A phenylalanine on a short helix is the most distinctive residue of this site on NimB, a 5-nitroimidazole antibiotic resistance protein from Pseudomonadota. Side chains from neighboring strands of a 63-residue minibinder gather around its ring. All structures and outcomes described here come from computation, and none has been measured in an experiment.

Target sequence: MKVILDRCKIVSYAMWDGEKPYAVIMNFGYEFTPEGKLRLYSHSALDGKKVSIIRGICNKVAAIMECGERVVIDPEIPCKSGSAFQSIMANGTMKILQGSEARHALEVFYRHQTGVVPSFPEGAENFVTMFCLECDEYSCKICVK

Starting binder sequence: GKYKPYTFEVLGATVTVYIDDDDDDNKPKVYKVRFKDKDGNEQILVVYKDKNGKIYYFIIFLR

In silico complex, binder last:
């Protein structure tokens, strides 16, 4: 589970815009709560469709991430050919963070994306809308070849 | 005031931002610059100069 999260840098979210599904690819960071719940942190510009959906339409979101995908060819035993991949699927409730929670999430996000947390100025979290998906359920699939 | 070029290496790209070199201890200064990273994705570089002249920078990931 954690190995897949550490290898992935992007996640696809599926949302409901009130009329139809809406899908978006975002960078993410993650952590587990003390209770063992997975949280995904992503950010966007201060306004936009994602913000409008989560703030006022529907905050139920599915998340999918995949890494390590490759097609493996077995030239001697063709039926052993196929795809290798690692994936996580999750469902939960997404919310917009503010204040110290947003600041924390931004730092977690940067650590995952870049490996380091830069020296942020005071109020850096106010330059973005910081989302948190609190995952109610999740599963992983590993197909090795 | 006088603007001085600062070069930042971010996400595999080189971004030059002209920053006011005057020490204005009363107000921070903020510069936002769109750039394409090495993979062709558009991002925003935020450069923040505090009232003491210390320069911070970070990225708003757009995609």
């Amino acid at each position: 589970m954690k190995v897949i999260l550490d290898r992935c840098k992007i996640v696809s979210y599926a949302m409901w815009d009130g009329e139809k599904p809406y899908a978006v690819i975002m960078n993410f960071g993650y952590e587990f709560t003390p209770e063992g719940k997975l949280r995904l942190y992503s950010h966007s510009a201060l306004d936009g469709k994602k913000v409008s959906i989560i703030r006022g339409i529907c905050n139920k979101v599915a998340a999918i991430m995949e890494c390590g995908e490759r097609v493996v060819i077995d030239p001697e035993i063709p039926c052993k050919s196929g795809s290798a991949f690692q994936s996580i699927m999750a469902n939960g409730t997404m919310k917009i963070l503010q204040g110290s929670e947003a600041r924390h999430a931004l730092e977690v996000f940067y650590r995952h994306q870049t490996g380091v947390v830069p020296s942020f100025p005071e109020g850096a979290e106010n330059f973005v809308t910081m989302f948190c998906l609190e995952c109610d359920e999740y599963s992983c699939k590993i197909c090795v070849k | 005031g006088k603007y001085k070029p600062y070069t930042f290496e971010v996400l595999g790209a080189t971004v030059t931002v002209y920053i006011d070199d005057d020490d204005d201890d009363n107000k921070p200064k903020v510069y936002k610059v769109r750039f394409k990273d090495k993979d062709g994705n558009e991002q925003i570089l935020v450069v923040y100069k505090d009232k003491n002249g210390k320069i911070y920078y970070f990225i708003i990931f757009l995609r």

That phenylalanine is the target's Phe127, and at the start it meets the binder's Val30, Lys32, Val46, Phe58 and Ile60. The binder's fifth strand also runs along the target's Ser119 to Pro121 loop and past its helical Tyr110. Every mutation below is made in the binder, on the best design so far, and is judged against that design.

Assume Y56I/I59R is introduced in the fifth strand, where Tyr56 rests against the target's Ser119, Phe120 and Pro121 and the backbone of Ile59 hydrogen-bonds to the target's Tyr110. Is binding predicted to drop? Yes, sharply, and the starting design stays. No reliable bound arrangement emerges. Losing a flat ring against the loop could be responsible, as could putting a long, charged side chain at position 59, but the paired mutations cannot be separated.

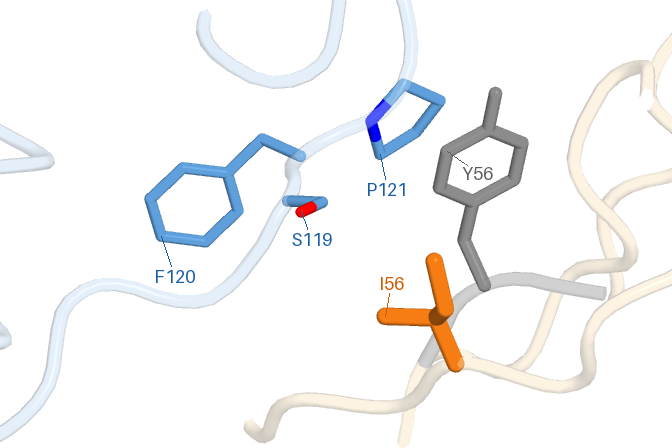
Y56I beside the target's Ser119, Phe120 and Pro121, with the old side chain gray, the new one orange and target residues blue. Dashes in these pictures mark polar contacts in a single prediction; only those that persist from model to model count as bonds in the text.

The binder's Lys32, in the third strand, lies against the target's Phe127, while Ile59 makes the backbone bond to the target's Tyr110. If K32V/I59S goes in, is the complex more or less stable? It is predicted to be far less stable, and the binder cannot be placed with confidence. Serine favors strands less than isoleucine does and may loosen that backbone, though a contribution from the shorter Val32 is also possible.

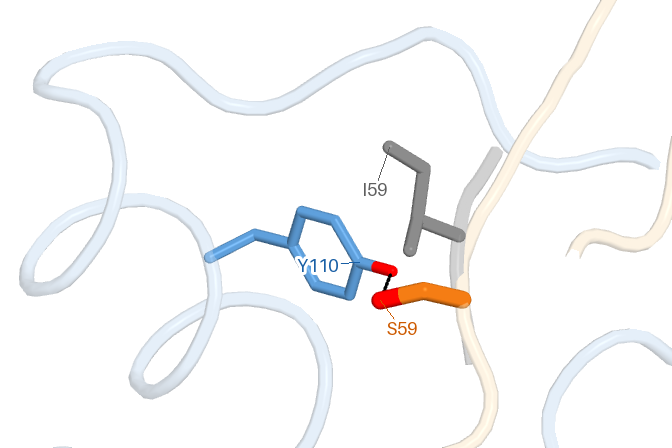
I59S beside the target's Tyr110.

Is the binder improved by I59V alone, which trims a methyl group from the residue bonded to the target's Tyr110? It appears so: predicted binding improves, and I59V is carried forward. Val59 keeps the same backbone hydrogen bond, so the contacts do not explain the gain. Valine branches at its beta carbon just as isoleucine does, and may support the strand with less bulk.

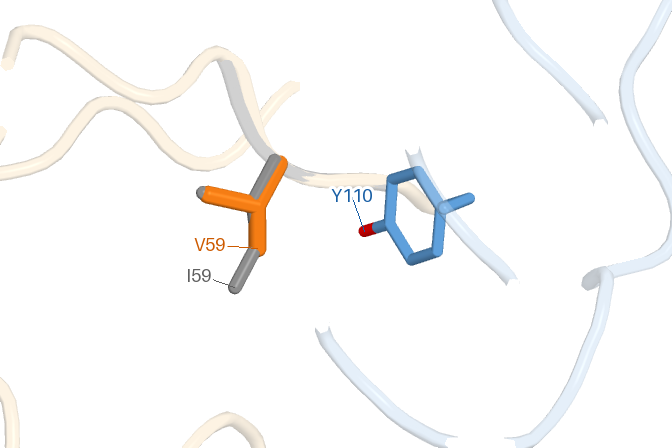
I59V next to the target's Tyr110.

The binder's Phe58 sits among the target's Phe120, Pro121, Ala124 and Phe127. Does F58Y give the target a stronger partner than the best design so far? No, it gives a much weaker one in the prediction, with no dependable pose. Tyrosine differs only by a hydroxyl at the ring's tip, which may be costly to bury among these nonpolar residues without a hydrogen-bond partner.

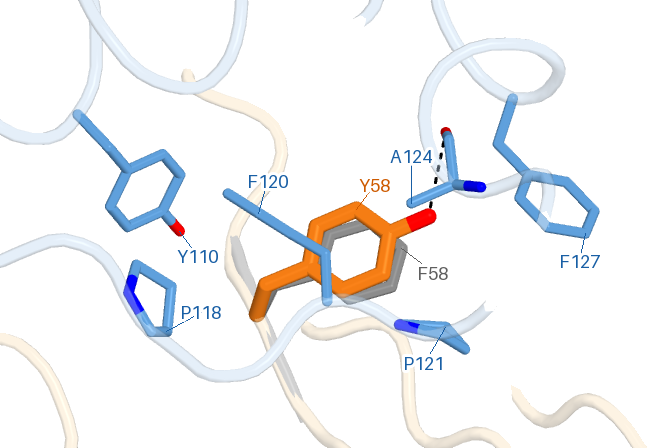
F58Y among the target's Tyr110, Phe120, Pro121, Ala124 and Phe127.

Is the K32E variant, which reverses the charge of the lysine lying on the target's Phe127, a stronger binder? No, it is predicted to bind about as well, and Lys32 is retained. Glu32 only grazes that ring. Since both the reversed charge and the lighter contact are tolerated, this position probably contributes little to the interface.

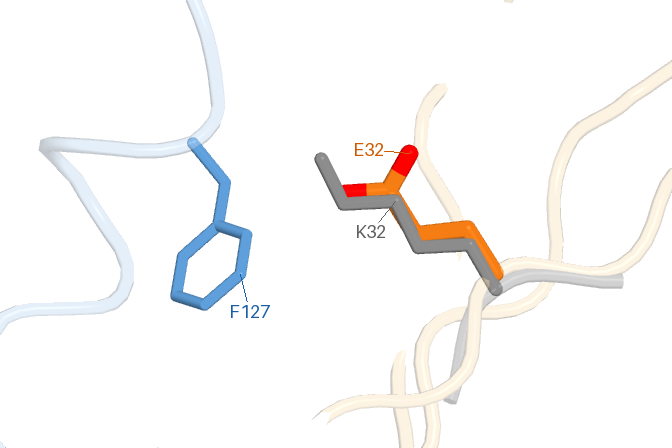
K32E beside the target's Phe127.

At the binder's C terminus, Arg63 leans on the target's Ile25 and shares a backbone-to-backbone hydrogen bond with the target's Asn27. Which better describes the R63P variant, a stronger binder or a weaker one? A weaker one, as computed. Pro63 merely brushes the target's Val24, Ile25 and Lys50, and the hydrogen bond is gone. Proline has no amide hydrogen and restricts the backbone, either of which could spoil that pairing.

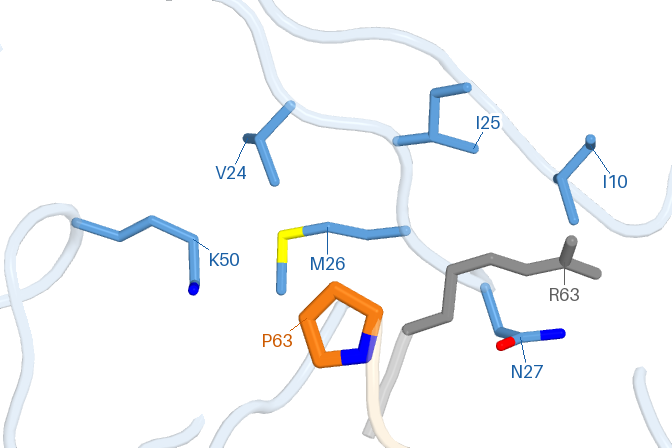
R63P near the target's Val24, Ile25, Asn27 and Lys50.

The binder's Phe61, in the loop after the fifth strand, contacts the target's Asn27, His43, Phe109, Tyr110 and Gln113, and its backbone hydrogen-bonds to that histidine. Suppose K32H/F61D replaces both it and the lysine on the target's Phe127. Is binding predicted to fall? Yes, steeply, and no trustworthy complex is modelled. A small, charged aspartate in partly aromatic surroundings is the likelier cause, given that position 32 tolerates glutamate, but neither mutation is tested alone.

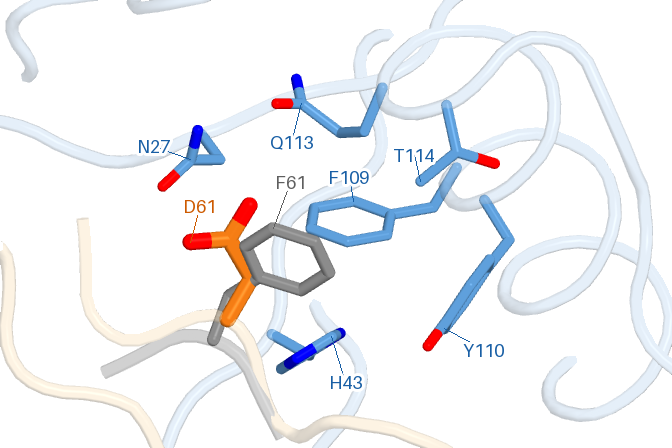
F61D, laid onto the earlier design's pose, near the target's Asn27, His43, Phe109, Tyr110 and Gln113.

If F58V replaces the ring that meets the target's Phe120, Pro121, Ala124 and Phe127, is the complex more or less stable? Much less stable, by prediction, and the binder's placement becomes uncertain. Valine is nonpolar and suits a strand, but it is probably too short to fill the space between the target's loop and helix.

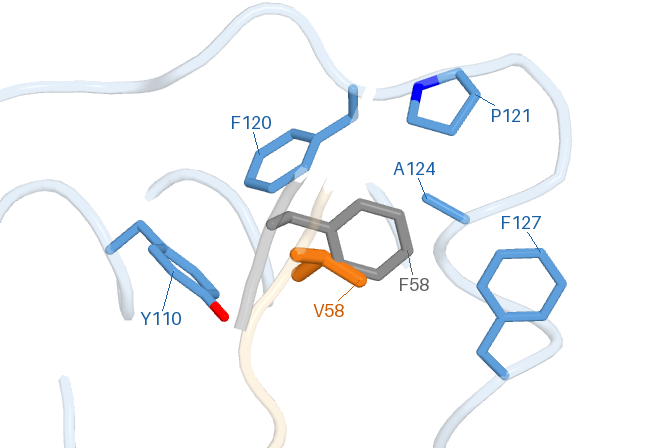
F58V facing the target's Tyr110, Phe120, Pro121, Ala124 and Phe127.

Does F58W improve the binder, with a double ring replacing the phenylalanine among those same target residues? It appears so: computed binding is stronger, and F58W joins I59V in the best design so far. Trp58 keeps the contacts with the target's Phe120, Pro121, Ala124 and Phe127 and also reaches its Tyr110. The broad, mostly nonpolar indole probably fills this hollow more completely.

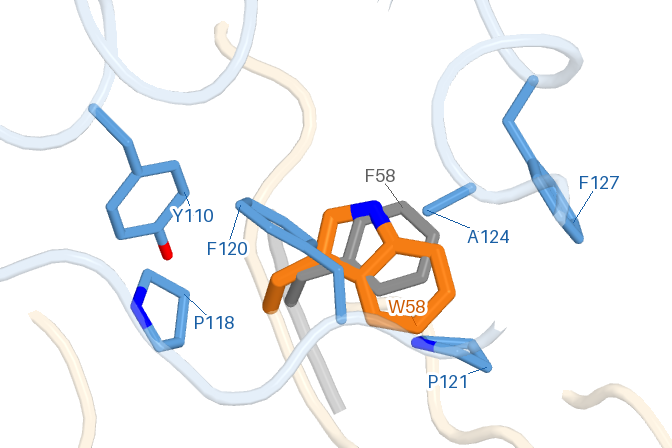
F58W among the target's Tyr110, Phe120, Pro121, Ala124 and Phe127.

The binder's Leu11 lies in a loop without lasting target contact, and its Ile60 rests on the target's Val128. Does L11V/I60Y offer the target a stronger partner? No, the prediction is for a weaker one. Tyr60 meets the target's His43 and Val128, and Val11 skims the target's Thr114. Elsewhere, the binder's Phe61 trades its packing on the target's His43 for Thr114, and its Lys32 no longer presses on the target's Phe127. The bulkier tyrosine may nudge the interface out of place, although its effect is not isolated.

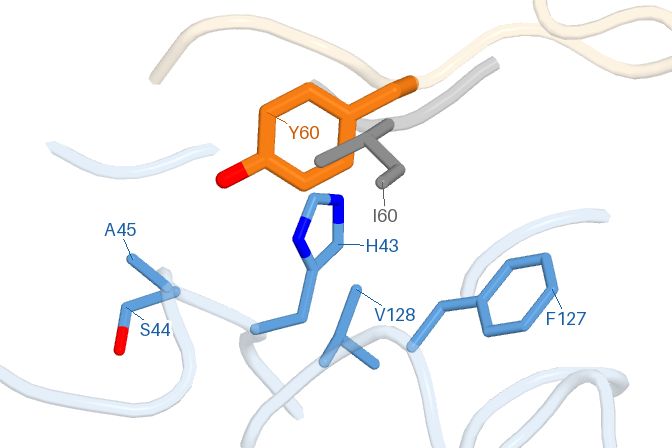
I60Y near the target's His43, Phe127 and Val128.

The binder's Val30 touches the target's Phe127 from the third strand, and its Tyr56 covers the target's Ser119, Phe120 and Pro121. Is the V30T/Y56W variant a stronger binder? No, it is predicted to be far weaker. Both new residues keep the old partners, so the contacts leave the loss unexplained. A polar hydroxyl beside the target's Phe127 or an awkward fit of the indole along the loop could be responsible.

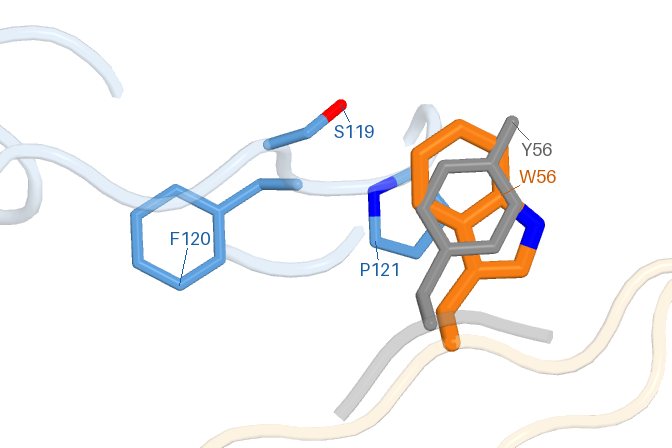
Y56W against the target's Ser119, Phe120 and Pro121.

With Y56R alone replacing the tyrosine on that target loop, which is expected, a stronger binder or a weaker one? A far weaker one is expected, and no convincing pose is found. Flexible, charged arginine is probably a poor substitute for a ring that can lie flat against the target's Pro121. The fit here may depend on tyrosine's particular size and shape.

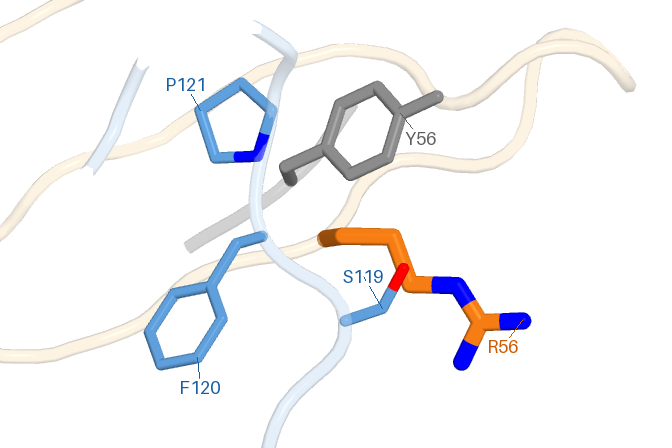
Y56R beside the target's Ser119, Phe120 and Pro121.

Assume W58H is introduced where tryptophan spans the target's Tyr110, Phe120, Pro121, Ala124 and Phe127. Is binding predicted to drop? Yes, by a wide margin, leaving no well-defined complex. Histidine is aromatic but smaller and much more polar, which suggests that this hollow needs a large nonpolar surface and that a ring alone is insufficient.

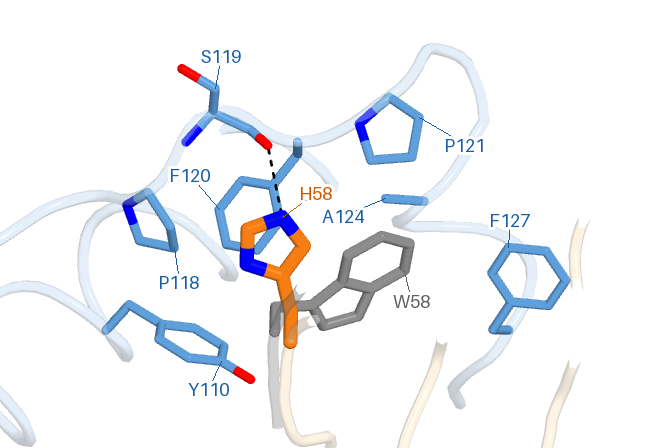
W58H among the target's Tyr110, Phe120, Pro121, Ala124 and Phe127.

If V59L goes into the binder at the residue whose backbone bonds to the target's Tyr110, does the complex become more or less stable? Far less stable, according to the prediction, and the pose is too uncertain to give contacts. Leucine is as large and about as hydrophobic as the original isoleucine, but branches farther from the backbone. Beta branching may therefore be what holds this strand in shape.

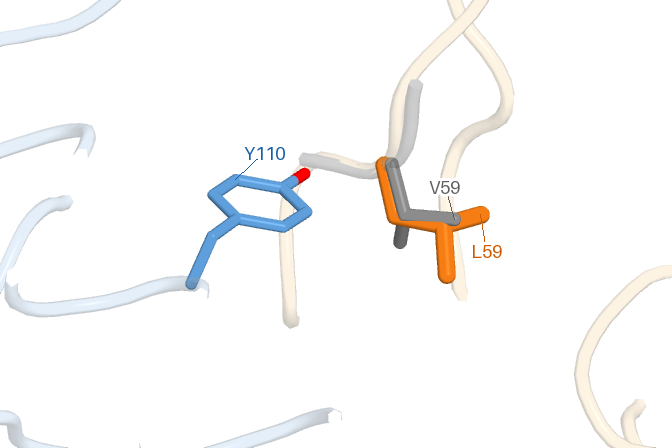
V59L next to the target's Tyr110.

The binder's Tyr57 lightly touches the target's Pro118, while its Ile60 sits on the target's Val128. Is the binder improved by Y57H/I60L? It appears so, as predicted binding rises, and both mutations are carried forward. His57 stays in faint contact with the target's Pro118, and Leu60 only brushes the target's His43, Phe127 and Val128. These slight contacts do not account for the gain, and neither mutation can be credited alone.

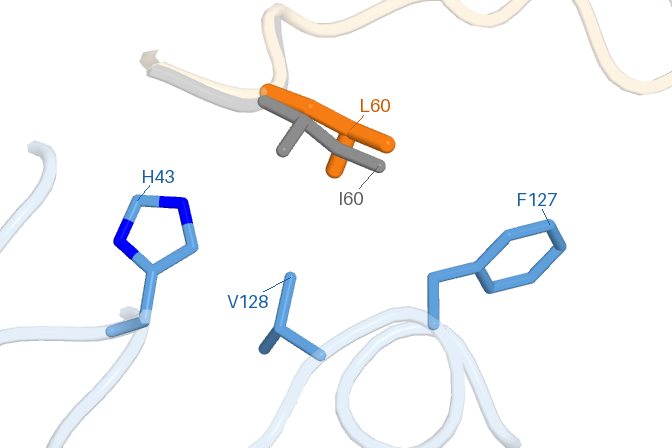
I60L near the target's His43, Phe127 and Val128.

In this new background, Trp58 still contacts the target's Tyr110, Phe120, Pro121, Ala124 and Phe127. Does W58F, which restores the starting residue, give the target a stronger partner? No, a much weaker one is predicted, without a reliable pose. The smaller ring presumably covers less of the hollow. Earlier designs do dock with Phe58, so the binder carrying Y57H/I60L may rely more heavily on tryptophan.

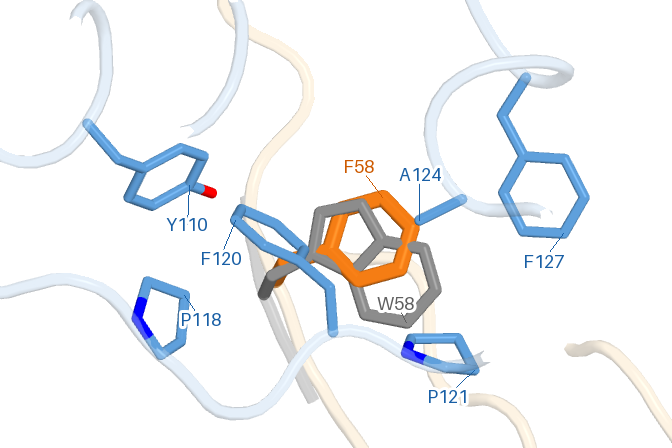
W58F facing the target's Tyr110, Phe120, Pro121, Ala124 and Phe127.

The binder's Phe61 now nestles against the target's Asn27, Phe109, Tyr110 and Gln113. Is the F61I variant a stronger binder? No, its computed binding is far weaker, and its position on the target is unresolved. Isoleucine remains hydrophobic, so this pocket seems also to need the reach and flat face of an aromatic ring.

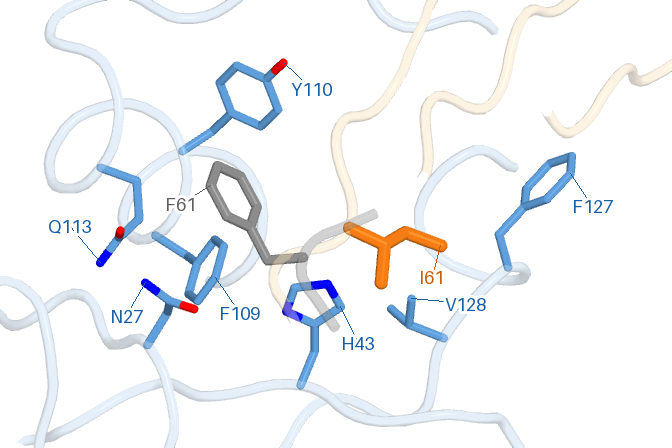
F61I, laid onto the earlier design's pose, near the target's Asn27, Phe109, Tyr110 and Gln113.

Early in the fifth strand, the binder's Lys54 just grazes the target's Ser119. Which better describes the K54S variant, stronger or weaker than the best design so far? Weaker, in the prediction. Ser54 makes no consistent contact with the target. So faint a lost contact hardly explains the decline, and a change in charge or strand stability may contribute.

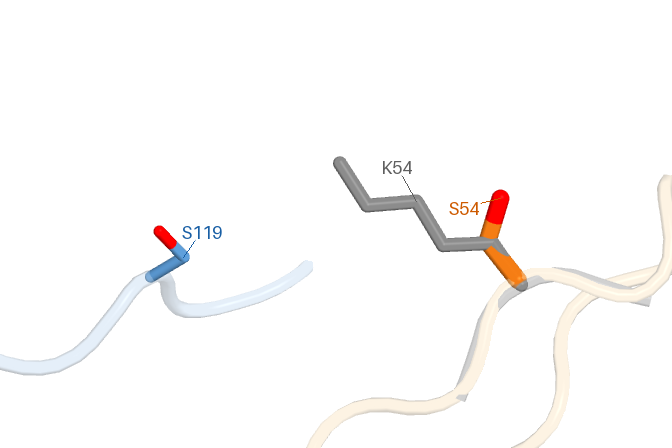
K54S near the target's Ser119.

Which design is best overall? It is the one carrying Y57H/F58W/I59V/I60L, which is predicted to bind far better than the start and has a confidently modelled interface.

Final binder sequence: GKYKPYTFEVLGATVTVYIDDDDDDNKPKVYKVRFKDKDGNEQILVVYKDKNGKIYHWVLFLR

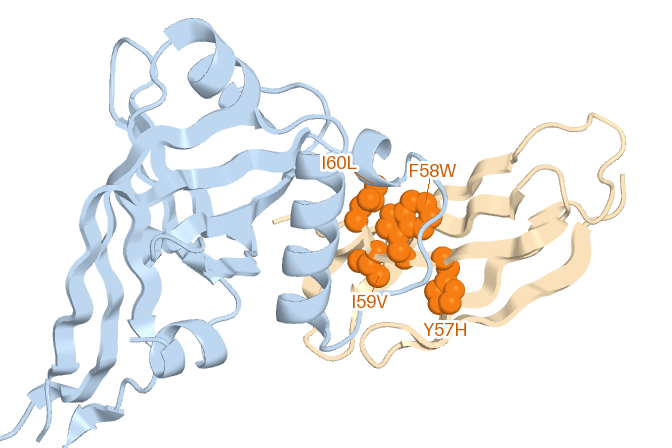
The whole final complex, with the target pale blue, the binder pale orange and the side chains that differ from the start as orange spheres.

What, then, does this target want from a binder? The predictions favor specific aromatic side chains along the binder's fifth strand and the loop beyond it. Tyrosine at 56 covers the target's Ser119 to Pro121 loop, tryptophan at 58 fills the hollow between the target's Tyr110, Phe120 and Phe127, and phenylalanine at 61 meets the target's Phe109 and Tyr110. They also favor a beta-branched residue at 59, preferably valine, with its backbone bonded to the target's Tyr110, and a residue at 63 that can pair with the backbone of the target's Asn27.

Around this core, the best design keeps Val30 and Val46 on the target's Phe127 and Tyr48 on the target's Pro121, though none is tested alone. In the binder, position 32 accepts lysine or glutamate, lysine is preferred to serine at 54, and His57 and Leu60 are favored as a pair. The predictions argue against smaller or more polar residues at 58, arginine at 56, leucine at 59, loss of the ring at 61 and proline at 63.